# Shaping a minibinder against an N-acetyltransferase domain-containing protein

The starting design is a helical minibinder of 93 residues. It rests its first and third helices against the target, an N-acetyltransferase domain-containing protein from a marine sediment metagenome.

Target sequence: MRPTKTIYRFLEDKDRDQITKLWNATDIPKFPTSYPEIVAERDGEIIGFLAIHHNQECVLVEPMLCQGRATYWGLWHALEAIFKSIGVTNYSFRLEPHRVAHERLANSRVKKGELRSLGYYKGYMWYERAVA

Starting binder: MDFDELADRFQDLLEKIAKEKDPEKQKEEVEELLEEVEESKAEVKEMLKEGDLDEDEKEDVKIYIDMLEDIIDVLKDLEEEVKKKLKKKKKKK

Structure prediction before any mutation:
């Protein structure tokens, strides 16, 4: 059986209504200041997205949202391909405290040396990733 | 094979395990999903070897293998945690 094709691409203006719908279906109380830049599309529908926030000290990836949880890995793969192409060598992300599955995935990657745990700070678990 | 379904079941399992207090029930659920994910990984690797996939399909399959490997690593860690809980429970008796 062949896998369903998902397209990972930059945001287009036509995506905004679907992104709002996806966000409103979550328990997260407010839309973040960084608007999504990369989207996952399957069969004409937006099923996931991520945003990138730059500040003077770091590159922060937040938020990331996926319907169809396998697109989580596809979005990270697409992100790192872009970062490699533009020379970003390091980024951070954070996890909300109720995201048990994502925390276990991140901690497993820390154990394998793929992420570095920065610890709990201001209500989030923080991680850092070095892009090769 | 439905990779979204496996990933959803994995996330649902972890959330359920975080609330479940019975380590025997935890063990059963972890072992069941781990077996399915390991079988799925073997099947996906066979798809790559058989060579019917184009370049885009091969890239997608490799992403799914990374997913399955991450899930297996977490489930094996969880299996060890549950085995320790069962060992402690038996010592109290």
């Amino acid at each position: 059986m062949r896998p369903t094709k998902t397209i990972y691409r930059f945001l287009e203006d036509k995506d905004r209504d679907q992104i709002t719908k996806l966000w409103n279906a979550t328990d997260i109380p407010k839309f973040p200041t960084s608007y999504p830049e990369i989207v996952a599309e399957r069969d004409g529908e937006i099923i996931g997205f991520l945003a990138i926030h730059h500040n003077q000290e770091c590159v922060l990836v937040e938020p990331m949202l996926c319907q169809g949880r396998a697109t989580y890995w596809g979005l990270w793969h697409a992100l790192e391909a872009i970062f490699k192409s533009i020379g970003v060598t390091n980024y951070s992300f954070r996890l909300e405290p109720h995201r048990v599955a994502h925390e276990r995935l991140a901690n497993s990657r820390v154990k394998k040396g793929e992420l570095r745990s920065l610890g709990y700070y201001k209500g989030y678990m923080w991680y850092e990733r070095a892009v090769a | 094979m439905d990779f979204d379904e496996l990933a959803d079941r994995f996330q649902d399992l972890l959330e359920k395990i975080a609330k479940e207090k019975d380590p025997e029930k935890q063990k059963e659920e972890v072992e069941e999903l781990l077996e399915e994910v390991e079988e799925s990984k073997a099947e996906v690797k066979e798809m790559l070897k058989e060579g019917d996939l184009d370049e885009d399909e091969k890239e997608d399959v490799k992403i799914y293998i990374d997913m399955l490997e991450d899930i297996i690593d977490v489930l094996k860690d969880l299996e060890e945690e549950v085995k320790k809980k069962l060992k402690k429970k038996k010592k109290k008796k």

Every structure here is a prediction, and every verdict on binding is inferred from those structures without any measurement.

The binder's helix 1 lies along target Arg69, Ala101 and Leu105, while helix 3 covers target Trp73. Around them, acidic binder side chains pair with the target's Arg2, Arg42, Arg104, Arg109, Lys111 and Lys112. Each design below makes swaps in the incumbent, the best binder so far, and is judged against it.

## Design 1

What follows from p.Asp66Phe and p.Asp73Trp, both in helix 3?

The modelled interface deteriorates. Phe66 settles against target Trp73 and Arg109, where aspartate made little contact. The binder's new Trp73 leans on target Lys112 but cannot keep the old salt bridge to it, and binder Asp8 loses a hydrogen bond to target Arg69. The added packing may not repay the lost polar contacts.

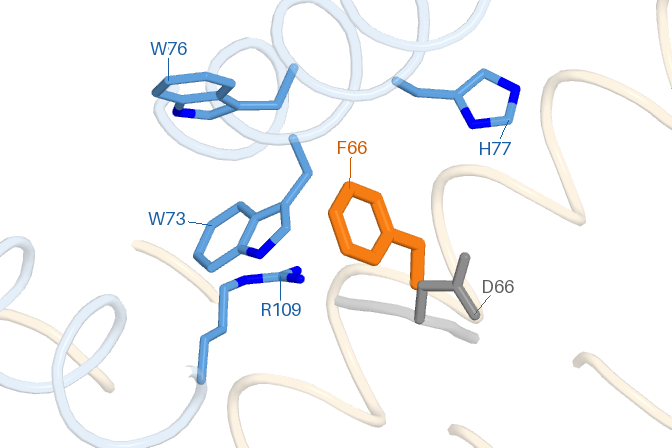
The swap p.Asp66Phe near target Trp73, Trp76, His77 and Arg109, with the old side chain gray, the new one orange and the target blue. In every panel, a dashed line is a polar contact in that particular model; some don't hold up in repeat predictions, and the text doesn't count them.

## Design 2

How does the binder respond to p.Asp52Pro in a loop and p.Glu57Asp in helix 3?

The calculation has no preference. Position 52 loses its backbone hydrogen bond to target Arg2, and the shorter acid at 57 trades that arginine for target Lys5. One salt bridge seems able to stand in for another here.

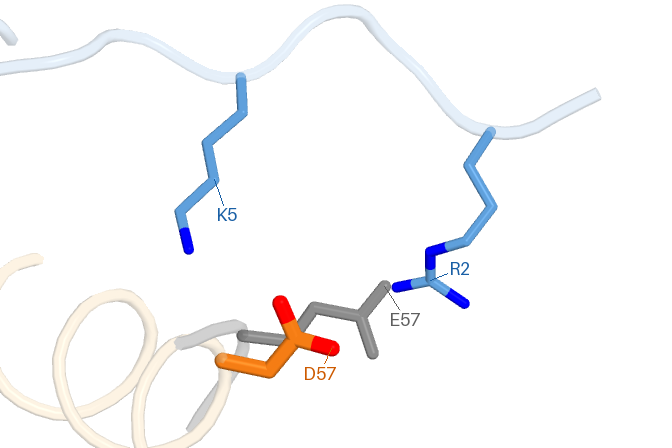
The swap p.Glu57Asp with target Arg2 and Lys5.

## Design 3

What if helix 3 takes p.Asp66Tyr and p.Asp73Lys?

The pair is predicted to weaken binding. Tyr66 touches target Trp73, His77 and Arg109, hydrogen-bonding to the arginine. Lys73 gives up the salt bridge to target Lys112 and only grazes target Ser108, while binder Asp8 again loses its hydrogen bond. As in design 1, removing acids from this basic patch is a plausible cost, though neither position is tested alone.

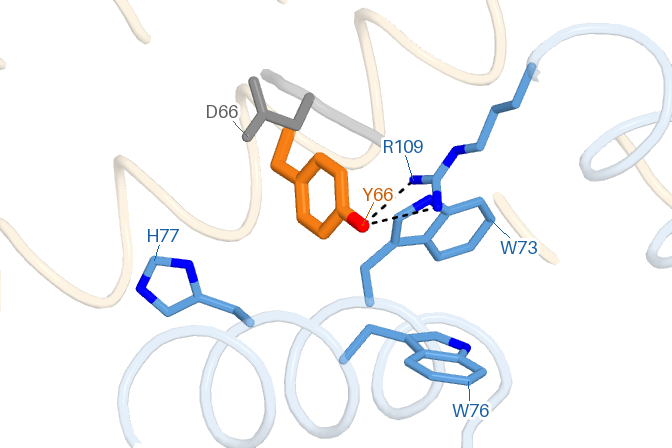
The swap p.Asp66Tyr with target Trp73, Trp76, His77 and Arg109.

## Design 4

What comes of p.Gln11Phe in helix 1 with p.Asp77Glu in helix 3?

The modelled interface improves, and this design becomes the incumbent. Gln11 lay against target Arg69 and Ala101, hydrogen-bonding to the former. Phe11 forgoes that bond but keeps both neighbors and adds target Trp73, His102 and Leu105, a largely nonpolar surface suited to a ring. The longer Glu77 retains the salt bridge to target Lys111 and also packs against it. Either swap may contribute, and both carry forward.

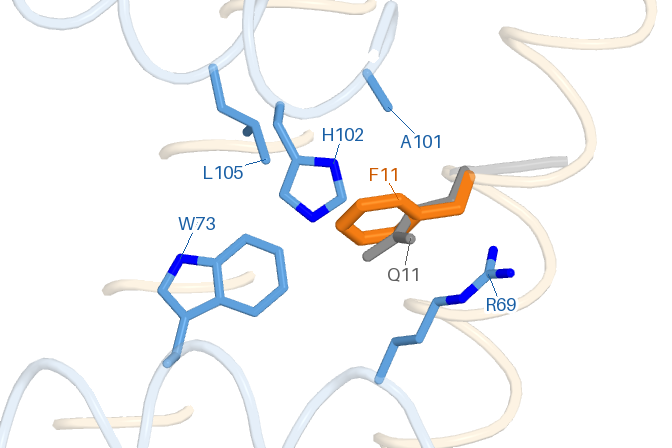
The swap p.Gln11Phe with target Arg69, Trp73, Ala101, His102 and Leu105.

## Design 5

Do the charge reversals p.Asp52Lys in the loop and p.Lys58Glu in helix 3 matter?

Predicted binding stays about level. In the incumbent, Asp52 only brushes target Arg2 and Lys58 has no stable partner. Neither replacement finds one, so these charges probably lie too far out to count.

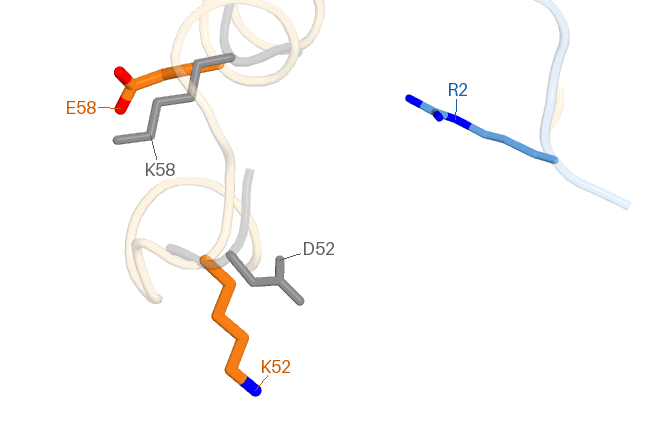
The swaps p.Asp52Lys and p.Lys58Glu with target Arg2.

## Design 6

How do p.Phe3Tyr in helix 1 and p.Asp60Trp in helix 3 fare?

The modelled interface is no better or worse. Both new rings rest on target Pro3, whereas Phe3 skimmed target Ala70 and Asp60 paired with target Lys5. That salt bridge goes, as does binder Tyr64's contact with the proline, so gains and losses may cancel.

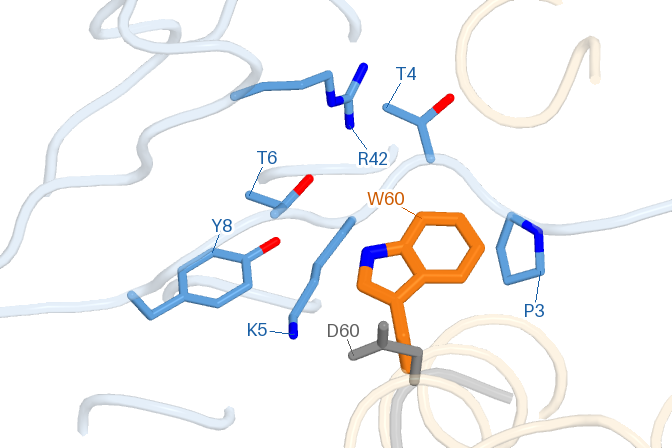
The swap p.Asp60Trp with target Pro3, Thr4, Lys5, Thr6, Tyr8 and Arg42.

## Design 7

What happens with p.Ile63Phe and p.Glu77Asp in helix 3?

This design is disfavored by the calculation. Phe63 adds target Gly74 to the isoleucine's neighbors, target Trp73 and His77. Asp77 keeps the salt bridge to target Lys111 but no longer packs there, and binder Asp4 loses its hold on target Gly68 and Ala70. The bulkier ring might shift the binder, or the shorter acid might fit less well.

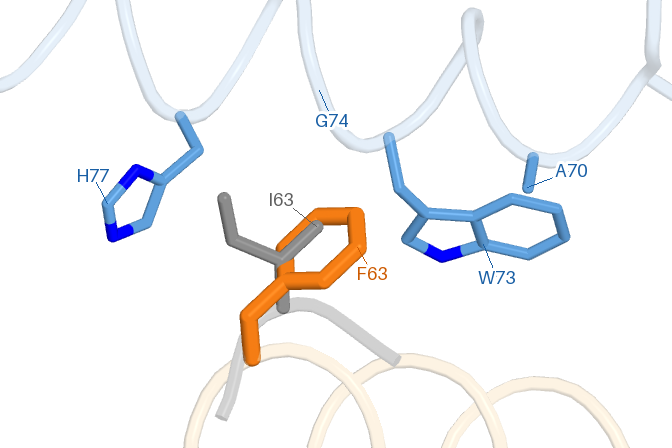
The swap p.Ile63Phe with target Ala70, Trp73, Gly74 and His77.

## Design 8

What is the effect of p.Phe3Ile and p.Asp4Glu at the start of helix 1?

The calculation rates it much like the incumbent. Ile3 has no lasting contact, but Phe3 had little to lose. Glu4 exchanges packing on target Gly68 and a hydrogen bond to the target's Ala70 backbone for packing on Ala70. Its salt bridge to target Arg42 survives, suggesting that either acid serves.

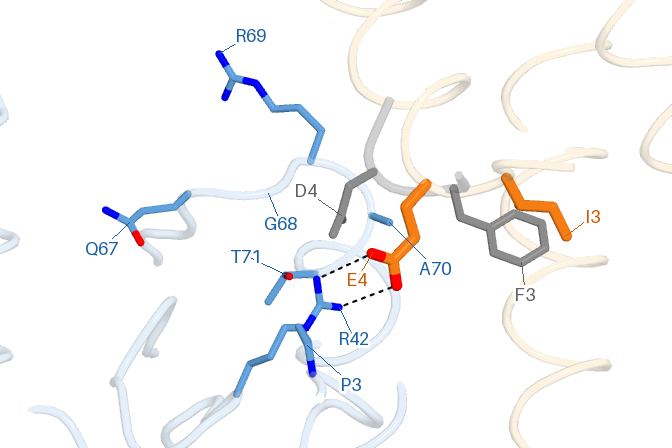
The swaps p.Asp4Glu and p.Phe3Ile with target Pro3, Arg42, Gln67, Gly68, Arg69, Ala70 and Thr71.

## Design 9

What if two acids in helix 3 trade lengths, through p.Glu57Asp and p.Asp60Glu?

Predicted binding is essentially unchanged. Position 57 still pairs with target Arg2, while Glu60 drops the salt bridge to target Lys5 and merely skims that loop. As in design 6, this bridge looks dispensable.

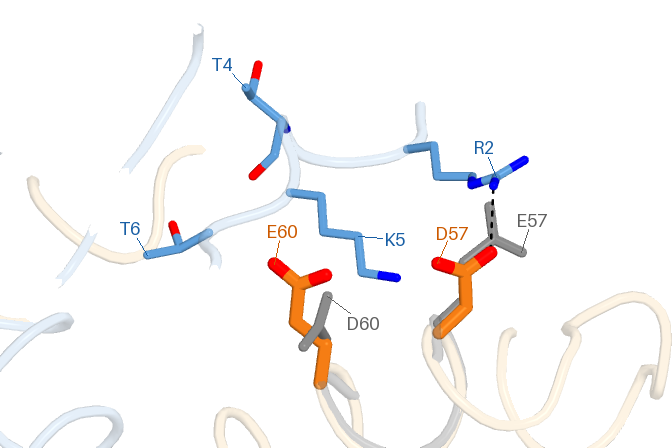
The swaps p.Glu57Asp and p.Asp60Glu with target Arg2, Thr4, Lys5 and Thr6.

## Design 10

How does helix 1 take p.Asp8Gly and p.Phe10Trp?

These swaps are predicted to weaken binding. Asp8 packed against target Arg69 and hydrogen-bonded to its backbone, but glycine scarcely reaches it. Trp10 loses the phenylalanine's contact with target Leu105, and binder Leu14 leaves target Arg104. New backbone hydrogen bonds from binder Met1 to target Arg2 and Thr4 suggest the helix sits differently. Glycine's low helix propensity could also hurt.

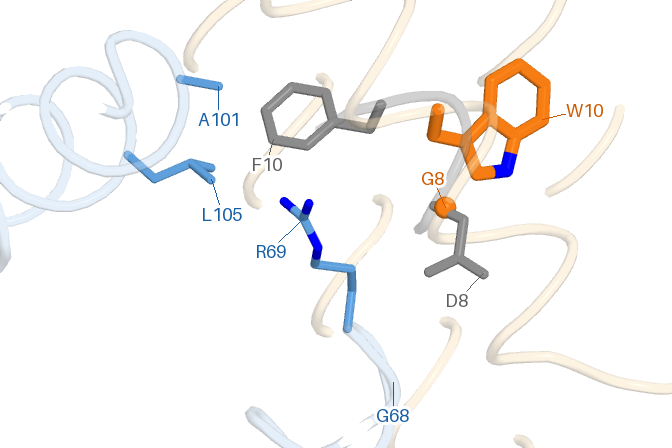
The swaps p.Asp8Gly and p.Phe10Trp with target Gly68, Arg69, Ala101 and Leu105.

## Design 11

Where do p.Glu77His and p.Glu81Ile, late in helix 3, leave the binder?

The modelled interface holds its ground. The salt bridges to target Lys111 and Arg104 both vanish, and the replacements make only glancing contact. Exposed ion pairs often contribute little, and a new bridge from binder Asp8 to target Arg69 may compensate.

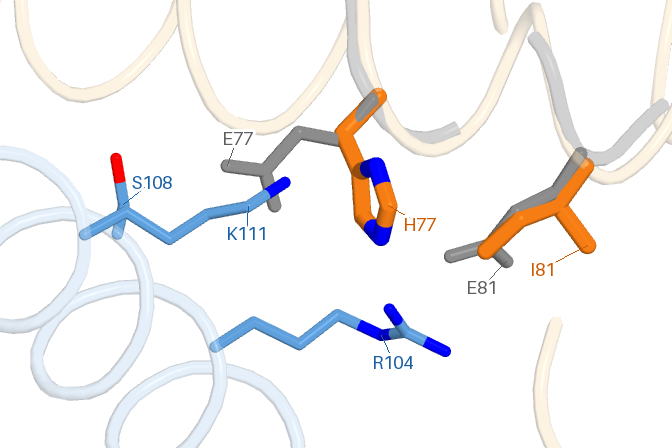
The swaps p.Glu77His and p.Glu81Ile with target Arg104, Ser108 and Lys111.

## Design 12

What results from p.Asp56Ser and p.Asp70Val in helix 3?

The calculation favors neither version. Ser56 hydrogen-bonds to target Lys5, which the aspartate hardly reached. Val70 packs on target Trp73 and Arg109, giving up a hydrogen bond to the former and salt bridges to target Arg109 and Lys112. The binder's Asp73 picks up that arginine, perhaps covering the loss.

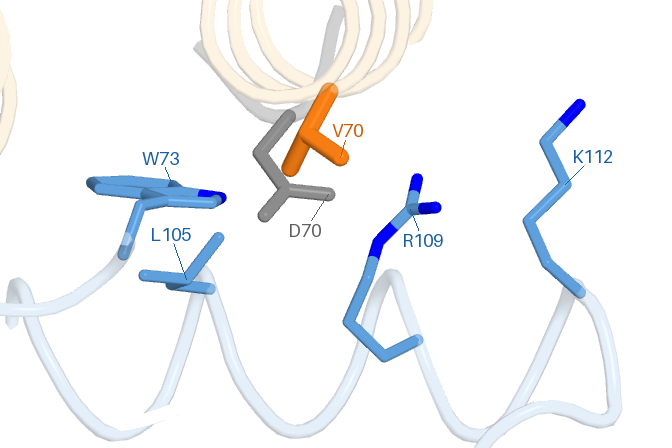
The swap p.Asp70Val with target Trp73, Leu105, Arg109 and Lys112.

## Design 13

What do p.Asp8Glu in helix 1 and p.Leu53Val in the loop change?

Very little, as far as predicted binding goes. Glu8 stays against target Arg69 without the hydrogen bond to its backbone, so that bond appears optional. Val53 loses only a faint touch on target Arg2.

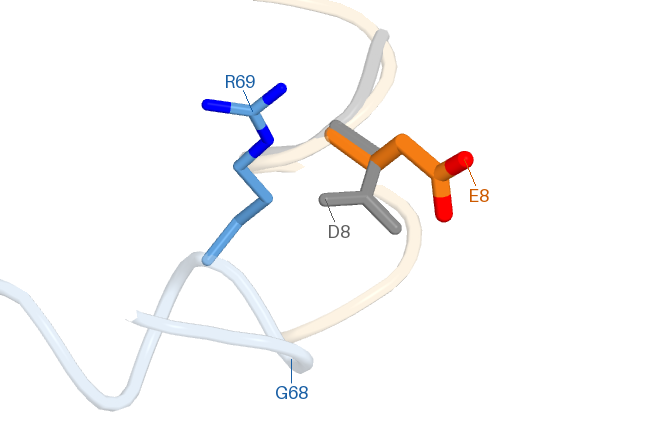
The swap p.Asp8Glu with target Gly68 and Arg69.

## Design 14

How does p.Phe10Leu in helix 1 fare alongside p.Glu81Asp in helix 3?

The modelled interface deteriorates. Asp81 preserves the salt bridge to target Arg104, but Leu10 loses target Leu105. The binder's Asp8, Phe11 and Leu14 also slip off target Arg69, Ala101 and Arg104, respectively. Since position 81 tolerated isoleucine in design 11, position 10 is the likelier cause.

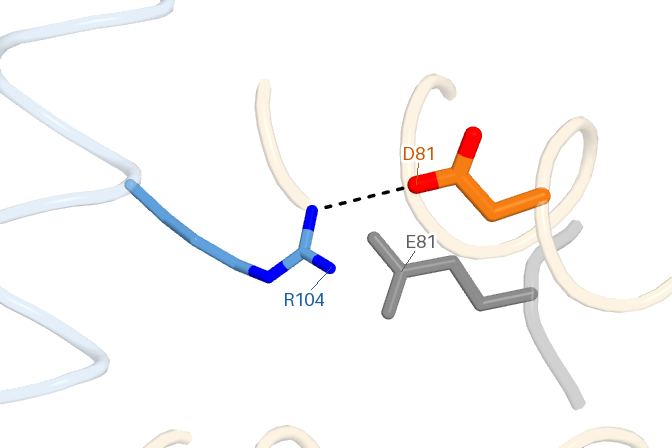
The swap p.Glu81Asp with target Arg104.

## Design 15

And if p.Phe10Leu is paired with p.Glu57Tyr in helix 3?

The combination is disfavored by the calculation. Tyr57 exchanges the salt bridge to target Arg2 for packing on target Pro3. Leu10 again misses target Leu105, and helix 1 sheds the same packing as in design 14. The recurrence suggests that Phe10 helps seat this helix.

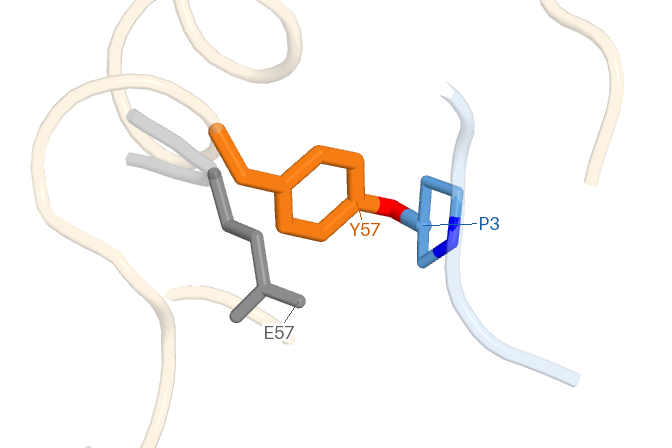
The swap p.Glu57Tyr with target Pro3, the old binder laid onto the new pose.

## Design 16

What is the outcome of p.Ala18Leu in helix 1 and p.Asp60Asn in helix 3?

Together they are predicted to strengthen binding, and both are kept. Ala18 had no firm contact, whereas leucine reaches target Val100, Ala101 and Arg104, plausibly extending the nonpolar patch beside binder Phe11. Asn60 trades the salt bridge to target Lys5 for packing on target Lys5 and Thr6 and a hydrogen bond to the threonine's backbone. The credit cannot be divided between the swaps.

Binder Met1 gains backbone hydrogen bonds, but similar ones appear in the disfavored designs 10 and 14. Binder Phe10 leaves target Leu105, as it also does in design 12, so that contact alone cannot explain the results at position 10.

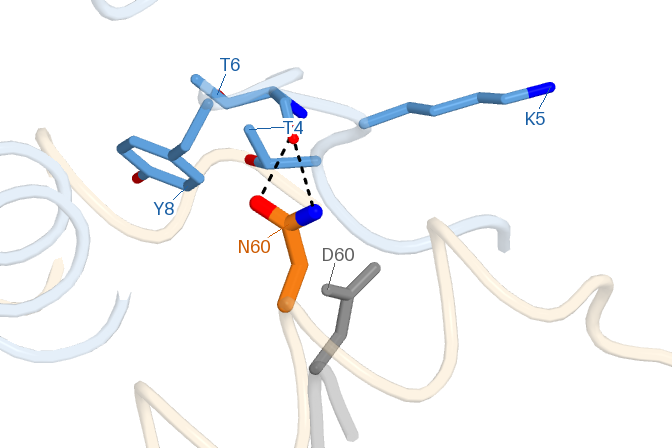
The swap p.Asp60Asn with target Thr4, Lys5, Thr6 and Tyr8.

## What the target wants

Design 16 is the best overall, carrying p.Gln11Phe, p.Ala18Leu, p.Asp60Asn and p.Asp77Glu. The calculation favors it far above the start and models its interface with confidence.

Final binder: MDFDELADRFFDLLEKILKEKDPEKQKEEVEELLEEVEESKAEVKEMLKEGDLDEDEKENVKIYIDMLEDIIDVLKELEEEVKKKLKKKKKKK

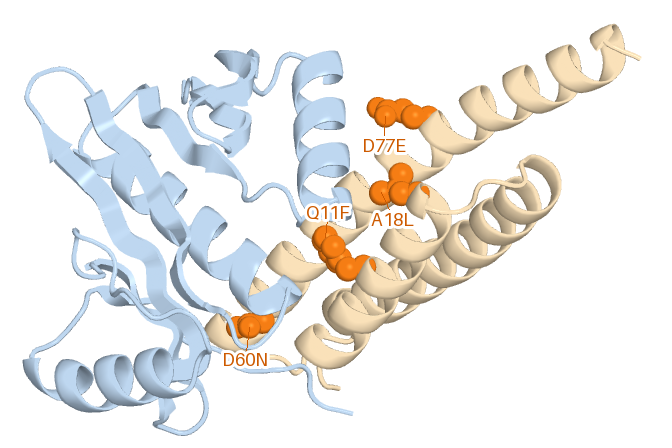
The final complex, with the target pale blue, the binder pale orange and side chains that differ from the start as orange spheres.

The predictions favor nonpolar coverage of target Trp73 and the helix bearing Val100, Ala101 and Leu105. The binder supplies it with an aromatic ring at 11 and aliphatic side chains at 14, 18, 63, 67 and 74. Along the target's N-terminal segment, a neutral amide at binder position 60 offers a hydrogen bond to the backbone.

Around this core, binder acids at 4, 8, 57, 73 and 77 meet target Arg42, Arg69, Arg2, Lys112 and Lys111, respectively. Several rim contacts are negotiable, and the tested changes at binder positions 3, 52, 53, 56 and 58 make little predicted difference.

The calculation disfavors designs that replace binder Phe10 with leucine or tryptophan, the latter alongside glycine at 8. It also disfavors aromatics at 66 combined with loss of the acid at 73, and phenylalanine at 63 combined with aspartate at 77. Because every swap comes in a pair, these warnings are firmest for the combinations tried.